# Nanobody replacements against a BrnT family toxin

The target was a BrnT family toxin from a Poribacteria bacterium.

Target sequence: MSVQWRFSWDPRKNQINIVKHHVSFSKAAKIFDGPRLEKEDTRRDYGEKRMLALGRSEGRILRVVYTRRSSSIRIISARKANTHERAEYIRRIQSF

Starting nanobody, numbered sequentially rather than by an antibody scheme: QVQLQESGGGLVQPGGSLRLSCAASGFTISNYIMGWFRQAPGKEREFVAASSFGGRRTNYADSVKGRFTISTDNAKNTVYLQMNSLNSGDTAVYYCAAVNVIDLDLYPPENYDYWGQGTQVTVSS

Predicted starting complex, target first:
Amino acid sequence: MSVQWRFSWDPRKNQINIVKHHVSFSKAAKIFDGPRLEKEDTRRDYGEKRMLALGRSEGRILRVVYTRRSSSIRIISARKANTHERAEYIRRIQSF
Amino acid sequence: QVQLQESGGGLVQPGGSLRLSCAASGFTISNYIMGWFRQAPGKEREFVAASSFGGRRTNYADSVKGRFTISTDNAKNTVYLQMNSLNSGDTAVYYCAAVNVIDLDLYPPENYDYWGQGTQVTVSS
């Protein structure tokens, strides 16, 4: 059987993210329903593998930081993609 | 809920043909990389073929090029694997797989998120 993803997050971090970036983690989770451009976040040693994802949610392209736990996805942060990130996502989707 | 359901496996003679089907539910295959993998007894699961954007791009393992064709029917949300000129080396359980991360290496099974249960293909005289 295929894995059915569950989403989780720290509710306090979600609230901070809404205030700071105007993006809820529930809306960030929607990027996983469509094509994503991903890479591993190697900016620090987090003690776990963190991923940077660009994907579309409700007409916007978002940048989502997450980690994968067996059959769940833990969302760490999310924001709107900047101009460069959006252009890269669109370019990669067109060549896909 | 996402599900992949393979069908069409069976027993076939060397040189014969078989078409596998993988029906998807819970997502639209045109937004996914759809892949076929196979696993012979005692061996690791290996890449066979993949199709992106509902058939816009296709990729094949060297061992099956020219003999196997991956295709899609977006209206039925189904991906197919047409297998021709089968030989004993093609005996395996065949799995359908899916992922919606773009720009990935297609060969590692760990890069795919969704899997079917598999269908047995046996090539014997």
């Amino acid at each position: 059987m295929s894995v059915q993803w569950r989403f989780s997050w720290d509710p306090r971090k979600n609230q901070i993210n809404i205030v700071k970036h105007h993006v809820s983690f529930s809306k960030a989770a929607k990027i996983f329903d469509g094509p994503r451009l991903e890479k591993e976040d190697t900016r620090r040693d987090y003690g776990e593998k963190r991923m940077l994802a660009l994907g579309r949610s409700e007409g916007r392209i978002l940048r989502v930081v997450y980690t994968r736990r067996s059959s769940s996805i833990r969302i760490i942060s999310a924001r709107k993609a900047n101009t460069h990130e959006r252009a890269e996502y669109i370019r990669r989707i067109q060549s896909f | 809920q996402v599900q992949l359901q393979e069908s069409g496996g069976g027993l076939v003679q060397p040189g014969g043909s078989l078409r596998l089907s993988c029906a998807a539910s819970g997502f639209t295959i045109s937004n996914y990389i759809m892949g076929w993998f196979r696993q012979a007894p005692g061996k690791e699961r290996e890449f066979v073929a993949a199709s992106s954007f509902g058939g816009r791009r296709t990729n094949y393992a060297d061992s099956v090029k020219g003999r196997f064709t991956i295709s899609t029917d977006n209206a039925k949300n189904t991906v197919y694997l047409q297998m021709n000129s089968l030989n004993s080396g093609d005996t395996a359980v065949y799995y359908c797989a899916a992922v919606n991360v773009i720009d990935l290496d297609l060969y590692p099974p760990e890069n795919y998120d969704y899997w079917g249960q598999g269908t047995q293909v046996t090539v014997s005289s």

All structures and binding effects here were predicted by a model, so experiments might show something different.

## Variant 1: p.Asp113Ser

Asp113, in the binder's CDR3, lay against target Trp5 and formed a salt bridge with target Arg68. With serine there, the variant came out behind the starting design in the prediction. It had no reliable binding pose, probably because a short, neutral serine could not replace the charge pairing.

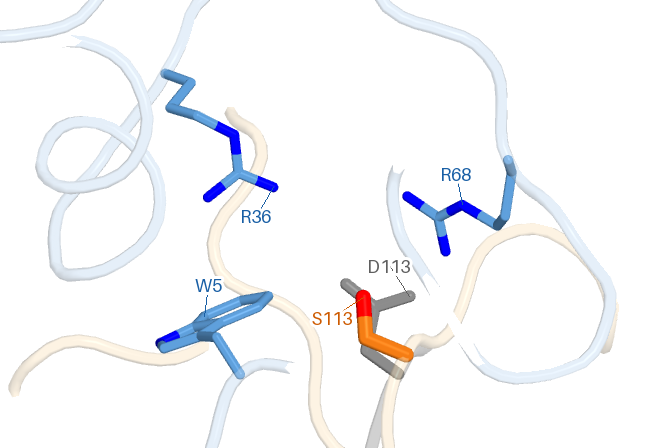
The site of p.Asp113Ser, with the old side chain in gray, the new one in orange, and target Trp5, Arg36 and Arg68 in blue. Throughout, dashed lines are the polar contacts of just the one model drawn; the discussion ignores those that don't recur across predictions.

## Variant 2: p.Asp103Ile

Binder Asp103, also in CDR3, made a salt bridge with Arg92 on a target helix. The calculation strongly disfavored isoleucine and could not place the nanobody with confidence. A branched hydrocarbon may have been a poor match for a site offering polar partners.

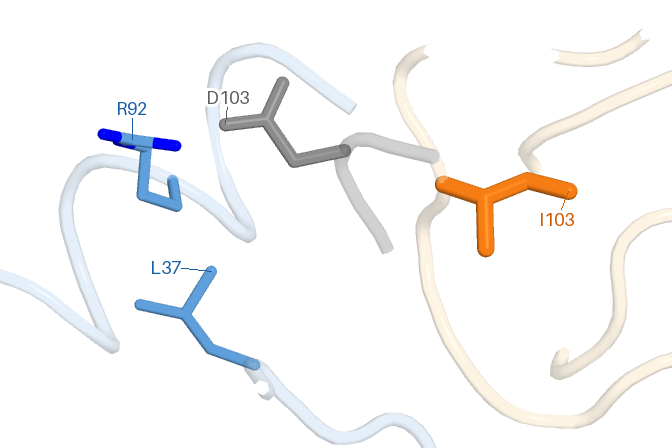
The p.Asp103Ile variant overlaid on the earlier pose, with target Leu37 and Arg92.

## Variant 3: p.Asn31Leu and p.Asp103Asn

In the binder, CDR1 residue Asn31 only grazed target Pro35, while Asp103 paired with target Arg92. The double replacement ranked far higher and became the current lead.

Leu31 rested against target Pro35. Asn103 gave up the salt bridge, instead contacting target Leu37 and hydrogen bonding to the backbone of target Glu38. Binder Ile102 and Tyr114 lost their packing against target Arg36 and Ser2, respectively. Unlike a carboxylate, an amide can donate hydrogen bonds as well as accept them, which may have suited the target strand, although this variant alone could not separate the two replacements.

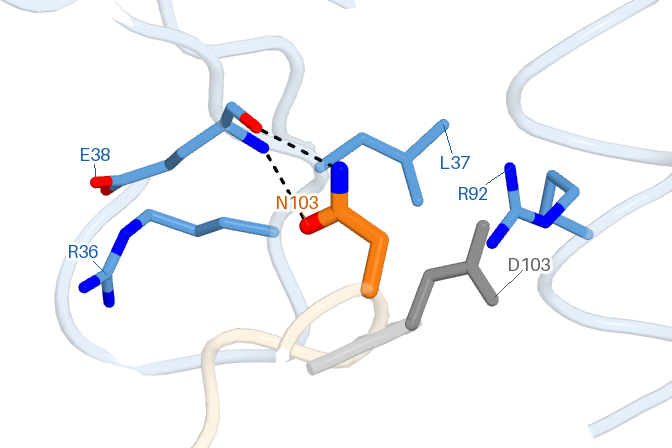
The p.Asp103Asn replacement with target Arg36, Leu37, Glu38 and Arg92.

## Variant 4: p.Ile102Asp

In the current lead, CDR3 residue Ile102 nestled among target Pro35, Leu37, Arg92, Ile93 and Phe96, and shared a backbone hydrogen bond with target Arg36. The modelled interface deteriorated sharply with aspartate. No dependable pose emerged, presumably because burying a charge in this largely hydrophobic patch was costly.

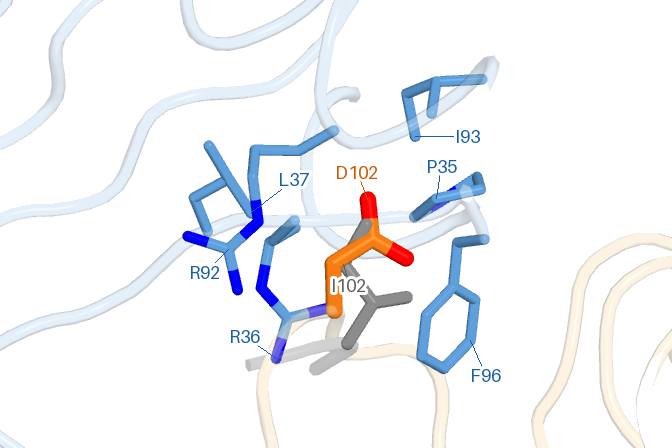
The p.Ile102Asp replacement among target Pro35, Arg36, Leu37, Arg92, Ile93 and Phe96.

## Variant 5: p.Phe53Gly

Phe53, in the binder's CDR2, leaned on target Pro35 and Phe96. Removing its side chain was favored by the calculation, and glycine was carried forward.

Gly53 made only marginal contact with target Phe96, so the contacts did not explain the gain. Perhaps the ring had crowded the end of the target chain, or glycine let the loop adopt a more comfortable shape.

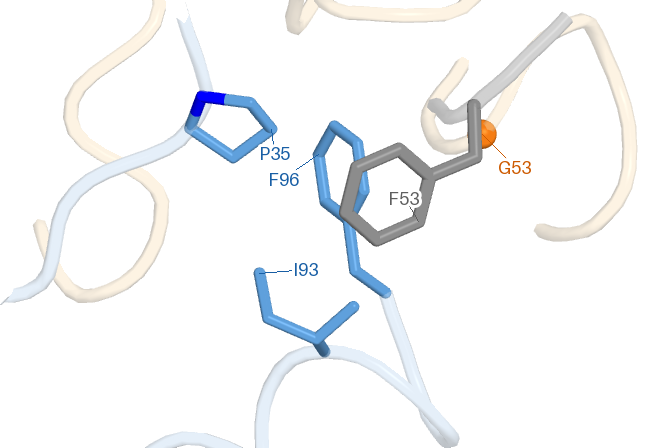
The p.Phe53Gly replacement beside target Pro35, Ile93 and Phe96.

## Variant 6: p.Tyr32Leu and p.Ile102Pro

Binder Tyr32, in CDR1, just brushed target Phe96, whereas Ile102 filled the hydrophobic patch and bonded to the backbone of target Arg36. This pair came out far behind the current lead in the prediction, without a credible pose. Proline lacks a backbone NH and restricts loop geometry, making it a plausible cause, but neither replacement was isolated.

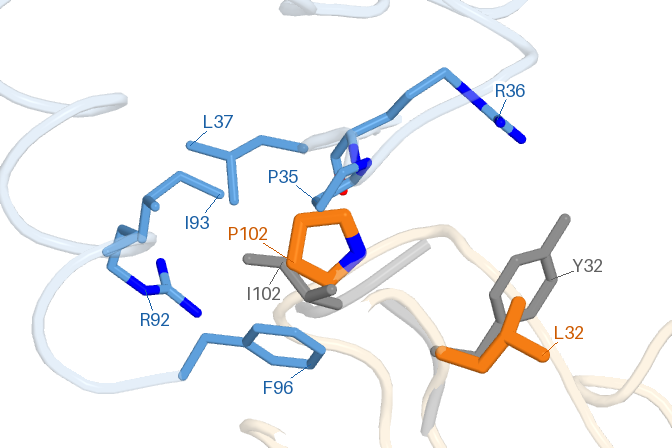
The p.Tyr32Leu and p.Ile102Pro variant overlaid on the earlier pose, with target Pro35, Arg36, Leu37, Arg92, Ile93 and Phe96.

## Variant 7: p.Tyr32Asp

Here binder Tyr32, with its glancing contact to target Phe96, was replaced alone. The variant ranked far lower, and its placement was uncertain. So small a contact could hardly account for this; the tyrosine may have supported the nanobody's own loops, or the new charge may have been poorly accommodated.

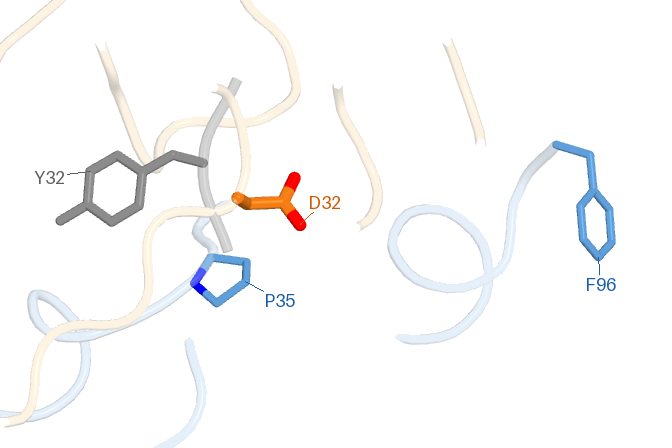
The p.Tyr32Asp replacement with target Pro35 and Phe96.

## Variant 8: p.Asn100Glu

Binder Asn100, in CDR3, hydrogen bonded to the backbones of target Phe32 and Gly34 and sat against the latter. It also bonded to target Arg36, both backbone to backbone and through a side chain. Glutamate was heavily disfavored by the calculation, which found no convincing pose. Longer, charged and lacking the amide donor, it probably could not reproduce that network.

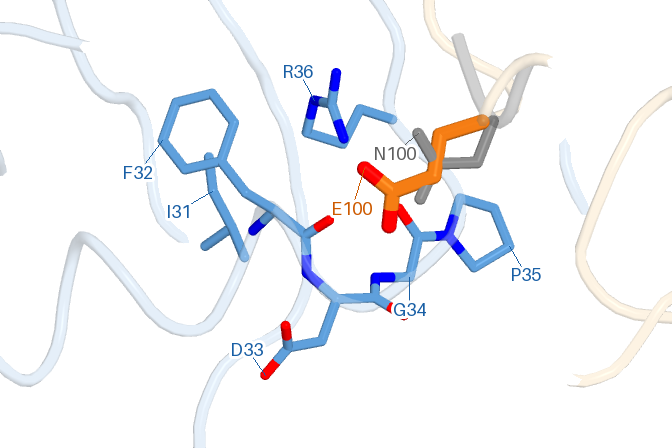
The p.Asn100Glu variant overlaid on the earlier pose, with target residues Ile31 through Arg36.

## Variant 9: p.Tyr32Leu and p.Gly53Ser

Binder Tyr32 and Gly53 each scarcely reached target Phe96. With both replaced, the modelled interface deteriorated.

The new side chains made equally little contact. Nearby, binder Arg56 and Arg57 lost their hydrogen bonds to the backbones of target Phe96 and Ser95, respectively, although Arg56 gained packing against Ser95. This suggested a shift in CDR2, which either replacement could have caused.

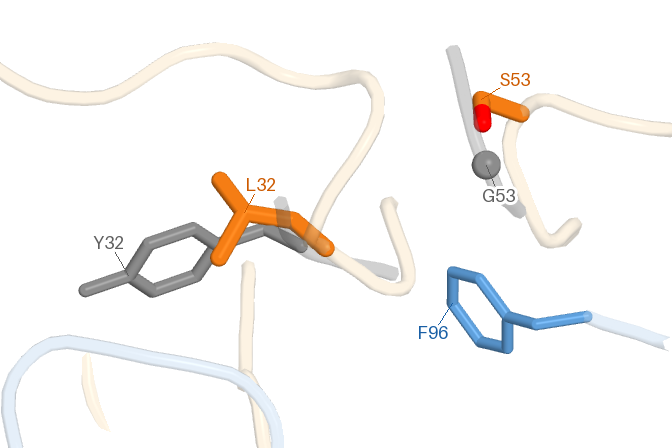
The p.Tyr32Leu and p.Gly53Ser replacements with target Phe96.

## Variant 10: p.Ile102Ser

Binder Ile102 bridged target Pro35 and Leu37 on one side and Arg92, Ile93 and Phe96 on the other. Serine ranked far below the current lead and gave no trustworthy pose. Even without a charge, a small polar side chain apparently could not stand in for the hydrophobic bulk.

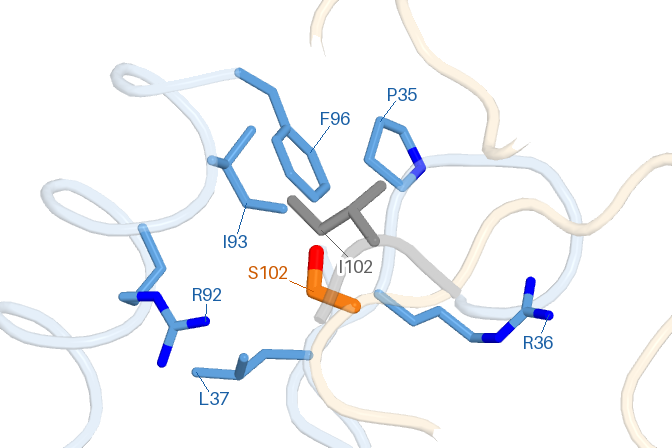
The p.Ile102Ser replacement among target Pro35, Arg36, Leu37, Arg92, Ile93 and Phe96.

## Variant 11: p.Gly53Glu

Binder Gly53 was only in faint contact with target Phe96. In the prediction, glutamate came out behind.

Glu53 did pack against Phe96 and hydrogen bond to its backbone. However, binder Arg56 lost its own bond to that backbone, and binder Leu31 lost its packing with target Pro35. As with phenylalanine, a side chain here seemed to cost more in overall fit than it gained locally.

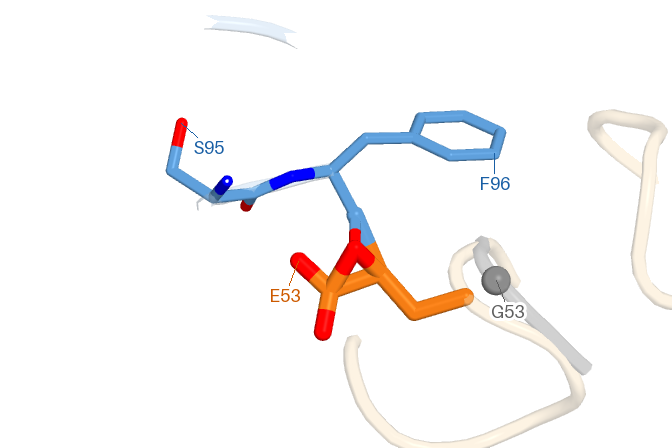
The p.Gly53Glu replacement beside target Ser95 and Phe96.

## Variant 12: p.Ser52Gly

Ser52, in the binder's CDR2, rested on target Phe96. The modelled interface improved with glycine, and this variant became the current lead.

Gly52 itself hardly touched the target, but neighboring Gly53 gained a backbone-to-backbone hydrogen bond with Phe96, while binder Arg56 lost its bond there. Two consecutive glycines probably let the loop's main chain approach the target more closely.

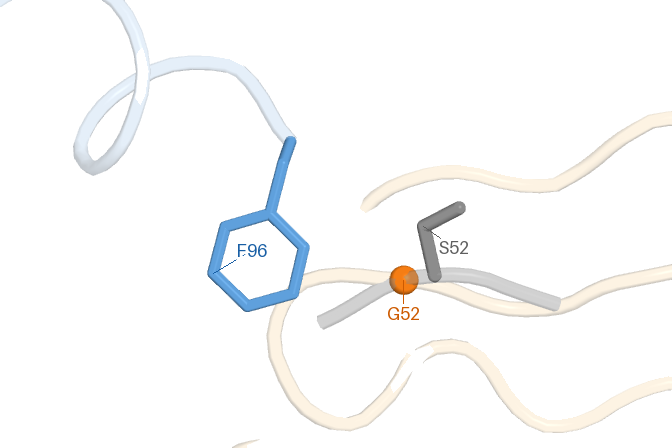
The p.Ser52Gly replacement next to target Phe96.

## Variant 13: p.Val101Arg

Binder Val101, in CDR3, lay against Glu38 on the target strand. The calculation disfavored arginine. It kept the Glu38 contact but brought a positive charge close to target Arg36 and Arg68. Repulsion, perhaps along with the added length, likely outweighed any attraction to the glutamate.

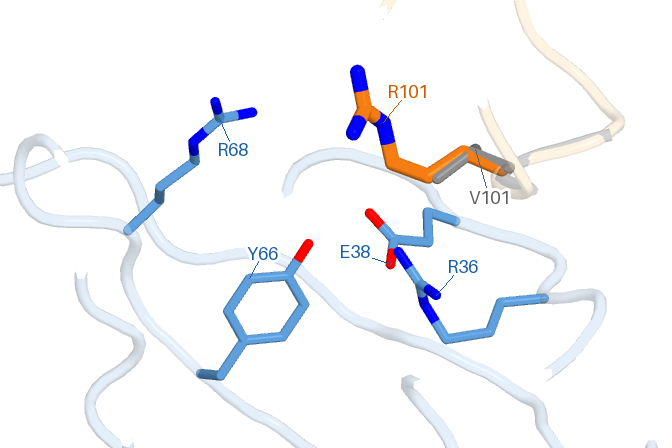
The p.Val101Arg replacement with target Arg36, Glu38, Tyr66 and Arg68.

## Variant 14: p.Val101Met

The same binder valine, in contact with target Glu38, was changed to methionine. This variant ranked much lower than the current lead, with no reliable pose. Because methionine is neutral, charge could not be the whole explanation at this position. A compact, beta-branched residue may have best held the backbone extended along the target strand.

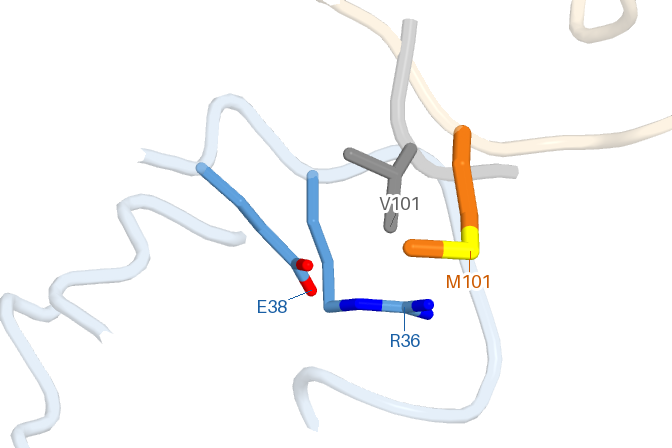
The p.Val101Met replacement with target Arg36 and Glu38.

## Variant 15: p.Leu31Met and p.Ile102Trp

Binder Leu31 touched target Pro35, and Ile102 occupied the adjoining hydrophobic patch. Together, the replacements came out behind in the prediction.

Met31 still met Pro35. Trp102 kept the backbone bond to target Arg36 and the packing with Pro35, Ile93 and Phe96, but lost Leu37 and Arg92. In CDR2, the hydrogen bond to target Phe96 passed from Gly53 back to Arg56. The flat indole possibly fitted the patch less well, though methionine could also have contributed.

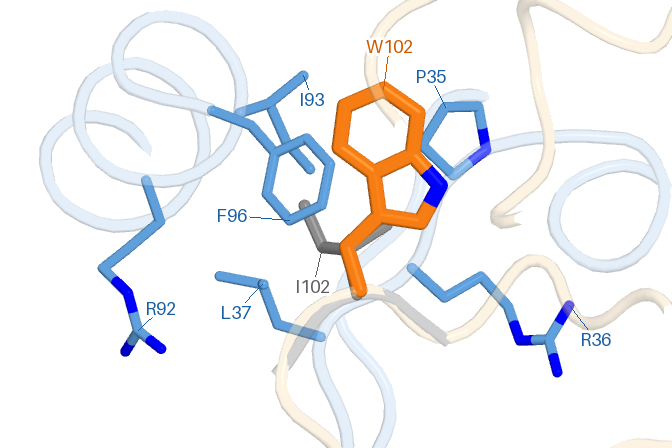
The p.Ile102Trp replacement among target Pro35, Arg36, Leu37, Arg92, Ile93 and Phe96.

## Variant 16: p.Leu31Asn

Binder Leu31, resting on target Pro35, was returned to the original asparagine. The variant ranked about level with the current lead, which kept its leucine. Asn31 also packed against Pro35. Leucine thus appeared dispensable, at least in this background, pointing to p.Asp103Asn as the likely source of the gain in variant 3.

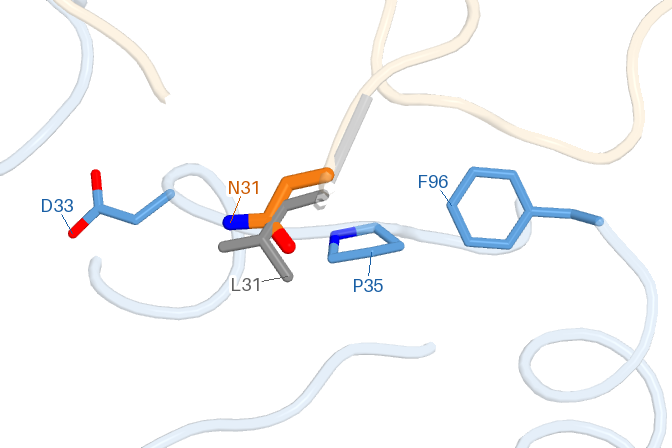
The p.Leu31Asn replacement with target Asp33, Pro35 and Phe96.

## Variant 17: p.Ile33Val and p.Ile102Gly

Binder Ile33, in CDR1, contacted target Phe96, part of the patch surrounding binder Ile102. Shortening both made the modelled interface deteriorate severely, leaving the pose uncertain. Emptying the patch was the likelier cause, given the serine result at 102, but the valine was never assessed alone.

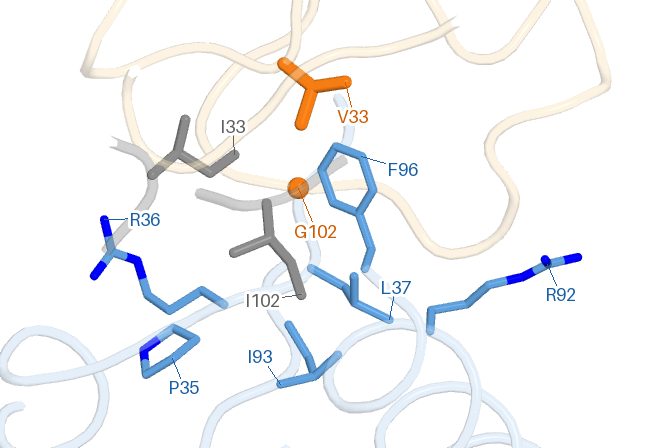
The p.Ile33Val and p.Ile102Gly replacements with target Pro35, Arg36, Leu37, Arg92, Ile93 and Phe96.

## The design with p.Asn31Leu, p.Ser52Gly, p.Phe53Gly and p.Asp103Asn

Variant 12 was the best overall, coming out far ahead of the starting nanobody with a confidently predicted interface.

Final sequence: QVQLQESGGGLVQPGGSLRLSCAASGFTISLYIMGWFRQAPGKEREFVAASGGGGRRTNYADSVKGRFTISTDNAKNTVYLQMNSLNSGDTAVYYCAAVNVINLDLYPPENYDYWGQGTQVTVSS

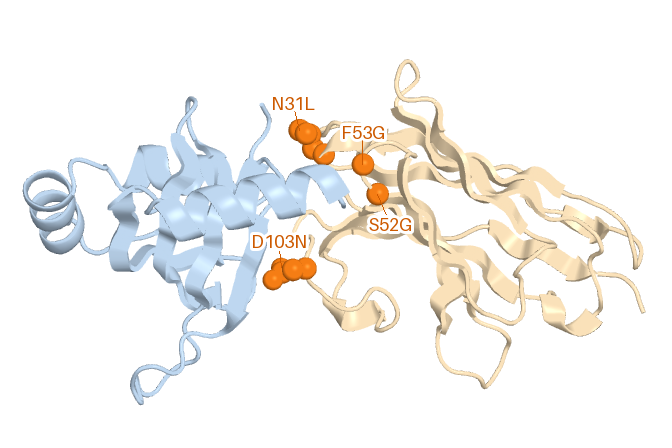
The whole final complex, with the target in pale blue, the binder in pale orange and side chains that differ from the start as orange spheres.

## What the predictions favored

CDR3 carried the core of the modelled interface. The predictions favored Asn100 for hydrogen bonds to target Phe32, Gly34 and Arg36, a compact Val101 against target Glu38, and Ile102 in the hydrophobic patch. At 103, an amide reaching the target backbone appeared preferable to the original salt bridge, whereas Asp113 was best left paired with target Arg68.

Around target Phe96, the calculation preferred glycines at binder positions 52 and 53, with binder Ile33 and Arg57 supplying packing. Binder Tyr32 was best retained despite its minimal contact, while position 31 accepted leucine or asparagine.

The predictions argued against small or charged residues at 102, long side chains at 101, isoleucine at 103, and acidic replacements at 32, 53 or 100.